# Designing a nanobody against a bacterial DUF2283 domain

The target, a bacterial DUF2283 domain-containing protein, presents a site made mostly of β-strands, where aromatic and aliphatic side chains lie among acidic ones. A binder has to cover the nonpolar patches without leaving nearby charges stripped of water and unpaired.

The target sequence: MNVRYDKEGDILYILSSEGPVKDTVEVGEDVFLEIGENNEIVGIEIWQARKNVFIELIRYIEDIKNSVEHKIAG

The starting nanobody: QVQLVESGGGLVQTGDSLRLSCAASGRTSGINKMGWFRQAPGKERELVAAIIISTGKTYYADFAKGRFTISRDNAKNMLYLRMSSLKPEDTAVYYCAAETGGGFITSADDYSYWGQGTQVTVSS

In silico complex, binder last:
Amino acid sequence: MNVRYDKEGDILYILSSEGPVKDTVEVGEDVFLEIGENNEIVGIEIWQARKNVFIELIRYIEDIKNSVEHKIAG
Amino acid sequence: QVQLVESGGGLVQTGDSLRLSCAASGRTSGINKMGWFRQAPGKERELVAAIIISTGKTYYADFAKGRFTISRDNAKNMLYLRMSSLKPEDTAVYYCAAETGGGFITSADDYSYWGQGTQVTVSS
Repeated sequence: MNVRYDKEGDILYILSSEGPVKDTVEVGEDVFLEIGENNEIVGIEIWQARKNVFIELIRYIEDIKNSVEHKIAG
Repeated sequence: QVQLVESGGGLVQTGDSLRLSCAASGRTSGINKMGWFRQAPGKERELVAAIIISTGKTYYADFAKGRFTISRDNAKNMLYLRMSSLKPEDTAVYYCAAETGGGFITSADDYSYWGQGTQVTVSS
């Protein structure tokens, strides 16, 4: 599974497999799922990645940091 | 197995409008995304606009927003780019591209099928 990021377009792409795309489905605002002929996920394209991914990732990292600090202090 | 032929390029003046067309033929039913790219001399190809075929969602490069419109006529297998308020920096060869597999809508490397290009020259 490969993750690629286009800085100029602010698009994150998560490639699961190569192959024909049977259908592309918008599963959320700016989130597109590419479905292969065997109903496998070929890829996920996320537009506006700074807004849609990186903010949530920062929150997740903060949660991990808080959990680690609690564990160490305790 | 997909052939793309662009047309509609030419010499225009600053402020003019121009419509580019791309005729797709061959095994077009598998196309999941199409786009327009441009290449000025000495520069890399860059995205202008793209469309996801199944959803109709469009993506525009920042320089194209508000000035260019991508559209598609599915019945005719035609892709269009209407360009308005043209500037000298829009001078480039414009390419139609299509893809049947996965990848970035914005990355030229992720498109397998390309036309031969049509020249747009905008004089000052």

Numbering is sequential along each chain, with no antibody scheme applied. All structures and outcomes here are computed predictions, plausible but unmeasured. Each variant is built on, and compared with, the current lead, which at first is the starting nanobody.

1. A change is made to the binder: G to D at position 102, in CDR3. The predicted outcome for binding is a decline. G102 lies lightly against the target's Y13, G19, V21, E34 and V42, and the variant has no reliable pose. A carboxylate beside E34 may be repelled.

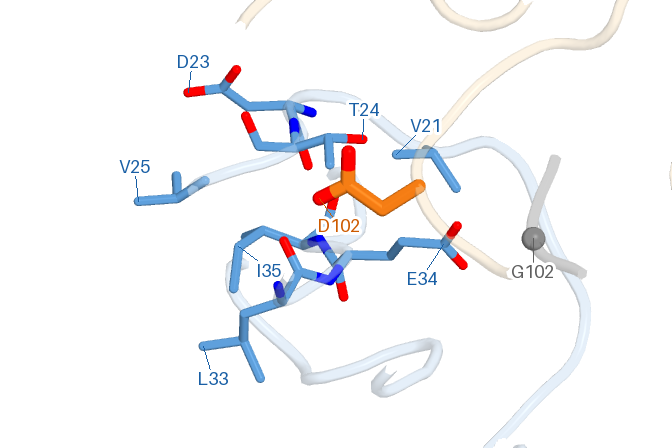
G to D at position 102, laid onto the earlier pose near target V21, D23 and E34, with the old side chain gray, the new one orange and target residues blue. In every panel, a dashed line is a polar contact in that particular model; the text follows the consensus of the predictions, so the two can differ.

2. With Y to L at position 59, in CDR2, affinity is estimated to be lower than that of the current lead. Y59 hydrogen-bonds to the backbone of the target's G9 and rests against G9, I11 and W47. Leucine has neither the hydroxyl nor the flat ring, which may be why no convincing pose emerges.

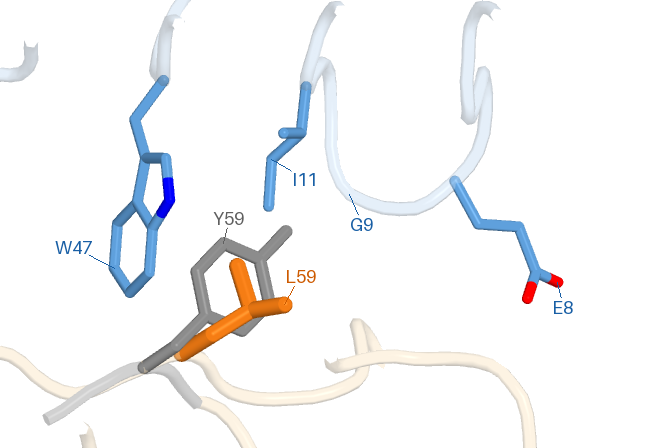
Y to L at position 59, near target G9, I11 and W47.

3. What I to N at position 52 produces, in the prediction, is weaker binding. In CDR2, I52 nestles against the target's T24, F32 and W47. The variant cannot be placed with confidence, and a polar amide is probably a poor cover for that aromatic patch.

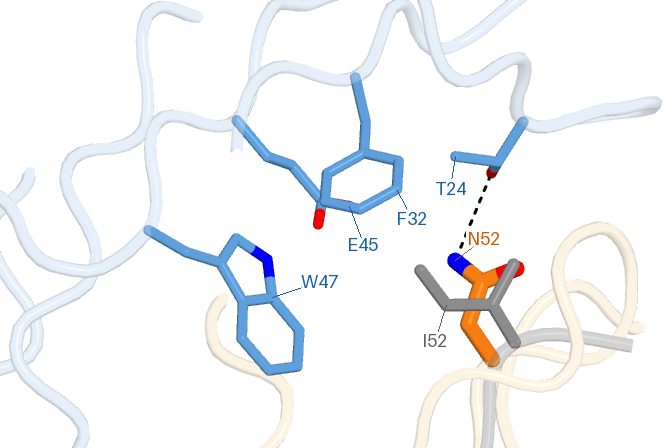
I to N at position 52, near target T24, F32 and W47.

4. The binder is modified through K to P at position 57, in CDR2, and its computed affinity falls. K57 forms a salt bridge with the target's E26 and lies against F32. The variant's pose is uncertain, but proline removes both charge and reach, and may also distort the loop.

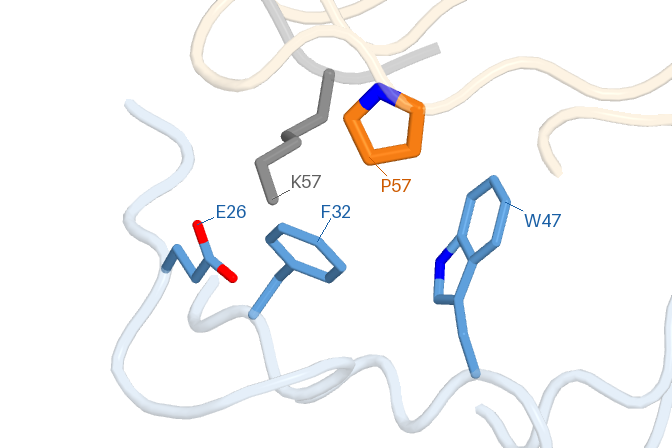
K to P at position 57, near target E26, F32 and W47.

5. In the variant with N to D at position 32, in CDR1, predicted recognition of the target is poorer. N32 sits against the target's V21, whereas D32 yields no dependable pose. The two side chains are nearly the same shape, so the likely cause is negative charge brought toward an acidic surface.

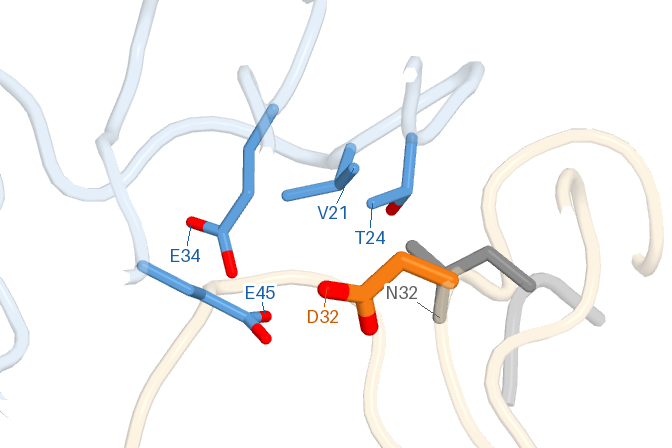
N to D at position 32, near target V21, T24 and E34.

6. The next change is F to Y at position 104, in CDR3, and the expected outcome is a decline in binding. F104 lies across the target's R4, Y5, D6, I11, L12 and Y13. No trustworthy pose is found for tyrosine, whose added hydroxyl may lack room or a partner there.

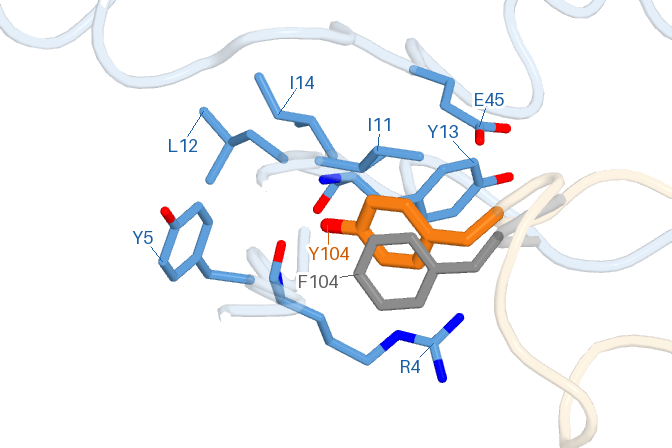
F to Y at position 104, laid onto the earlier pose near target R4, I11 and Y13.

7. With G to H at position 102, affinity is estimated to be close to that of the current lead. Where glycine only grazes the target, histidine presses against L15, V21 and E34 and hydrogen-bonds to E34 and the S17 backbone. However, the binder's I105 stops packing against target E45, and its T106 against target I11. The gains and losses may cancel.

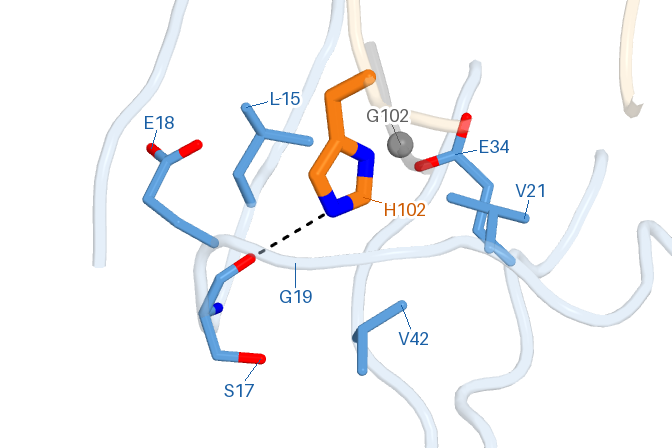
G to H at position 102, near target L15, S17, V21 and E34.

8. What G to A at position 101 produces is tighter predicted binding, and this variant becomes the current lead. Both residues merely brush the target's G19, P20 and V21, so contacts do not explain the gain. Alanine allows fewer backbone conformations than glycine and may steady CDR3.

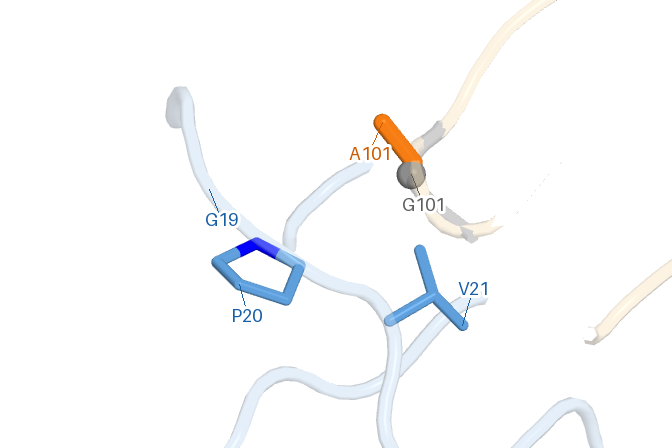
G to A at position 101, near target G19, P20 and V21.

9. The binder, now carrying A101, is modified through G to H at position 102, and its computed affinity falls sharply. The light contacts of G102 around the target's Y13, V21 and E34 give way to no credible pose. Since this mutation was neutral beside G101, the loop may need the neighboring glycine's flexibility to accommodate histidine.

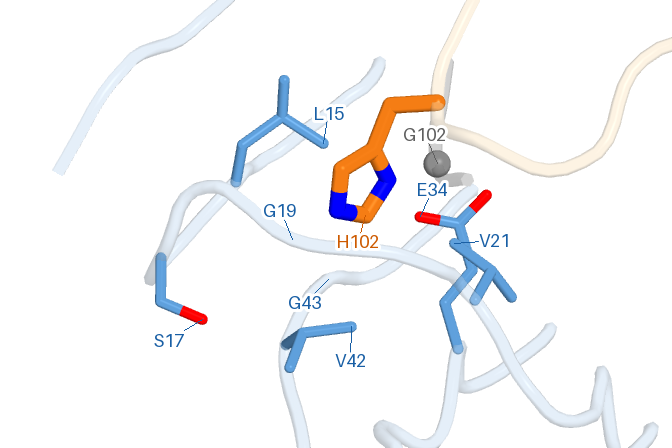
G to H at position 102, near target L15, V21, E34 and V42.

10. In the variant with F to M at position 104, predicted recognition is far better, making it the current lead. Methionine keeps phenylalanine's contacts with the target's R4, D6, I11 and Y13 but drops Y5, so the gain does not come from touching more residues. A slender, flexible chain may fit here better than a rigid ring, consistent with the result for tyrosine.

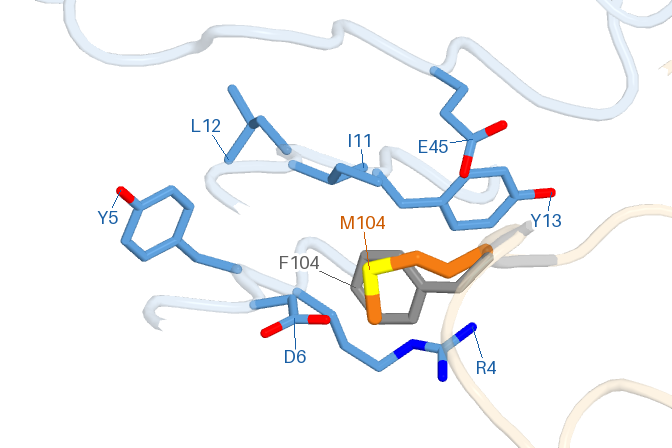
F to M at position 104, near target R4, D6, I11 and Y13.

11. Another change is made in CDR3: E to M at position 99. The predicted outcome for binding is an improvement, and M99 joins A101 and M104 in the current lead. Neither residue at 99 contacts the target consistently. Elsewhere, the binder's K33 gains a salt bridge with target E45, while M104 loses touch with target R4. Removing the glutamate may free K33 or ease repulsion from the acidic site.

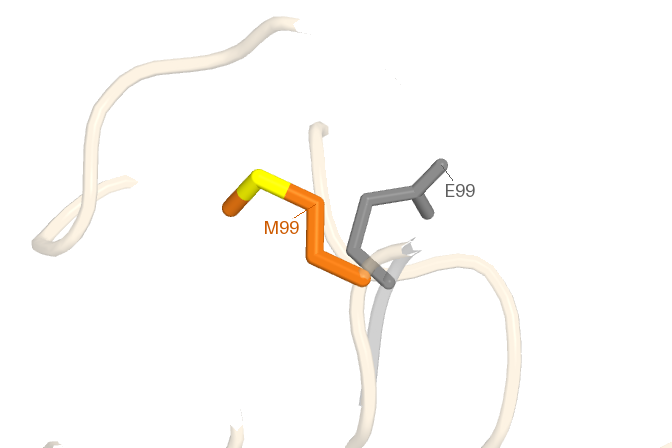
E to M at position 99, with no target residue close enough to be drawn.

12. With N to H at position 32, estimated affinity is about that of the current lead, which is retained. In this lead, N32 touches the target's V21 and hydrogen-bonds to T24. Histidine keeps only the V21 contact, while the binder's G102 gains a backbone hydrogen bond with target G19. Unlike aspartate, histidine adds no negative charge, which may be why it is tolerated.

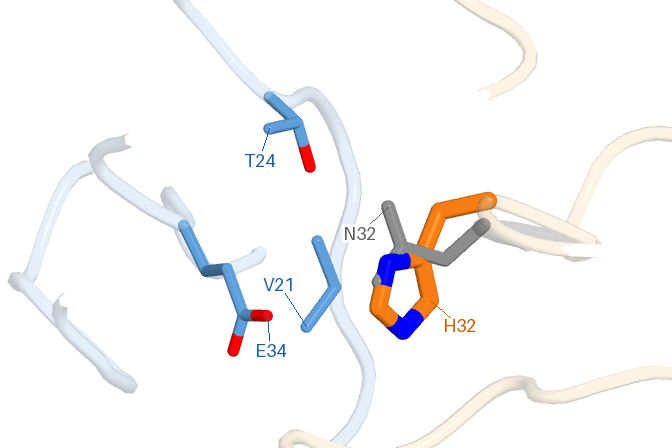
N to H at position 32, near target V21, T24 and E34.

13. What I to S at position 52 produces is weaker modelled binding. Serine gives up isoleucine's contacts with the target's F32 and W47 and only skims T24. The binder's S54 gains a hydrogen bond to target D23, and S54 and T55 settle against T24, apparently without making up the loss. As with asparagine, the result suggests a need for nonpolar bulk.

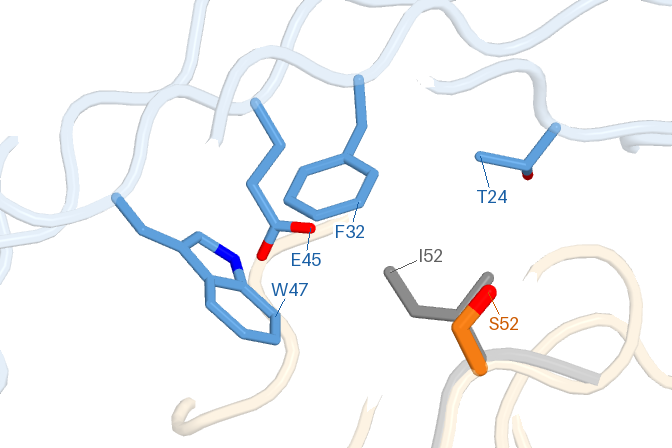
I to S at position 52, near target T24, F32 and W47.

14. The binder is modified through K to R at position 57, and its computed affinity holds steady, so lysine stays. K57 now forms salt bridges with the target's E26 and D30 and lies against F32 and W47. Arginine keeps these interactions and also packs against E26. Either long, positive side chain seems to supply what proline could not.

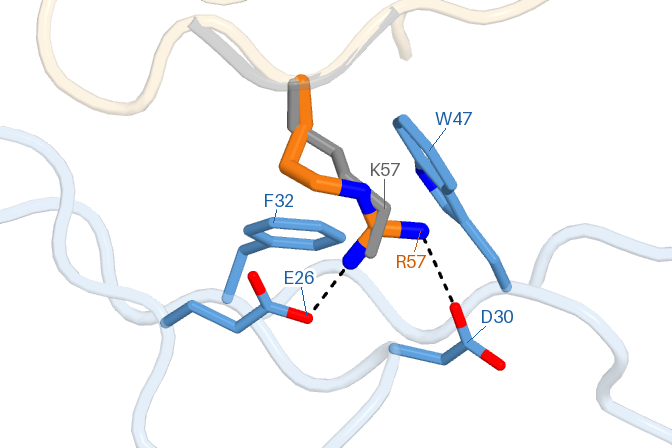
K to R at position 57, near target E26, D30, F32 and W47.

15. In the variant with A to E at position 101, predicted recognition is intact but no better, and alanine is kept. Glutamate rests against the target's G19, replacing faint contacts with G19, P20 and V21, and the binder's G102 gains a backbone hydrogen bond to G19. Negative charge is tolerated here, and leaving glycine behind may matter more than which side chain replaces it.

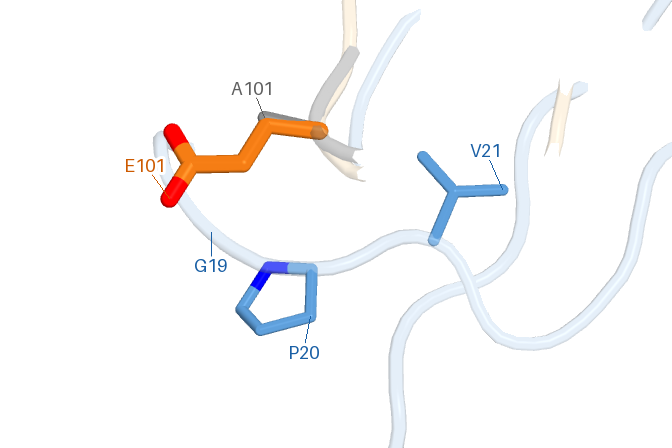
A to E at position 101, near target G19, P20 and V21.

16. A change is made in CDR2: T to I at position 58. The predicted outcome for binding is essentially no change, and threonine remains. Both residues scarcely reach the target's W47, so the extra nonpolar surface probably has little to cover.

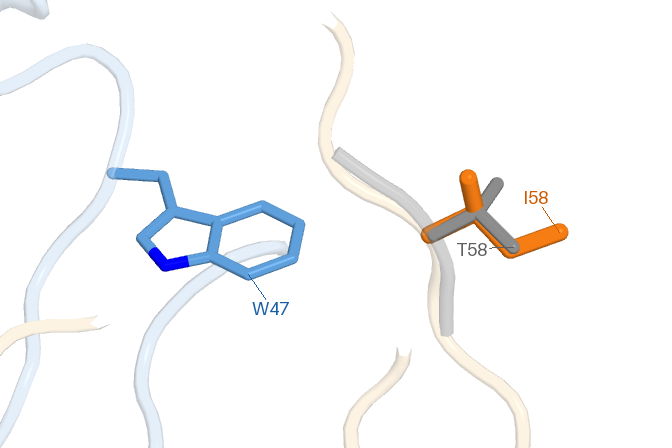
T to I at position 58, near target W47.

The best design overall carries E to M at position 99, G to A at position 101 and F to M at position 104. It is predicted to bind far better than the starting nanobody, with a confidently modelled interface.

Its sequence: QVQLVESGGGLVQTGDSLRLSCAASGRTSGINKMGWFRQAPGKERELVAAIIISTGKTYYADFAKGRFTISRDNAKNMLYLRMSSLKPEDTAVYYCAAMTAGGMITSADDYSYWGQGTQVTVSS

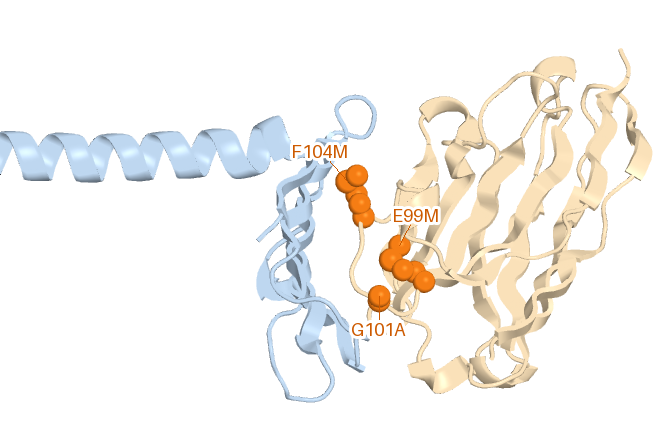
The final complex, with the target pale blue, the binder pale orange and the side chains that differ from the start as orange spheres.

The predictions favor a binder that covers the target's nonpolar patches and pairs with the charges around them. In CDR2, that means nonpolar bulk such as I52 against target F32 and W47, tyrosine at 59 to reach I11, W47 and the G9 backbone, and lysine or arginine at 57 for E26 and D30. In CDR1, the binder's K33 pairs with target E34 and E45.

In CDR3, flexible M104 is favored over an aromatic ring against target I11 and Y13, supported by methionine at 99, alanine or glutamate at 101, and glycine at 102. The backbones of the binder's T100, G103 and I105 hydrogen-bond to target V21, Y13 and E45 respectively, while T106 engages D6 and D110 pairs with R4, though these positions were not varied.

The predictions disfavor aspartate at 32 or 102, small polar residues at 52, proline at 57, leucine at 59, tyrosine at 104, and histidine at 102 once alanine occupies 101.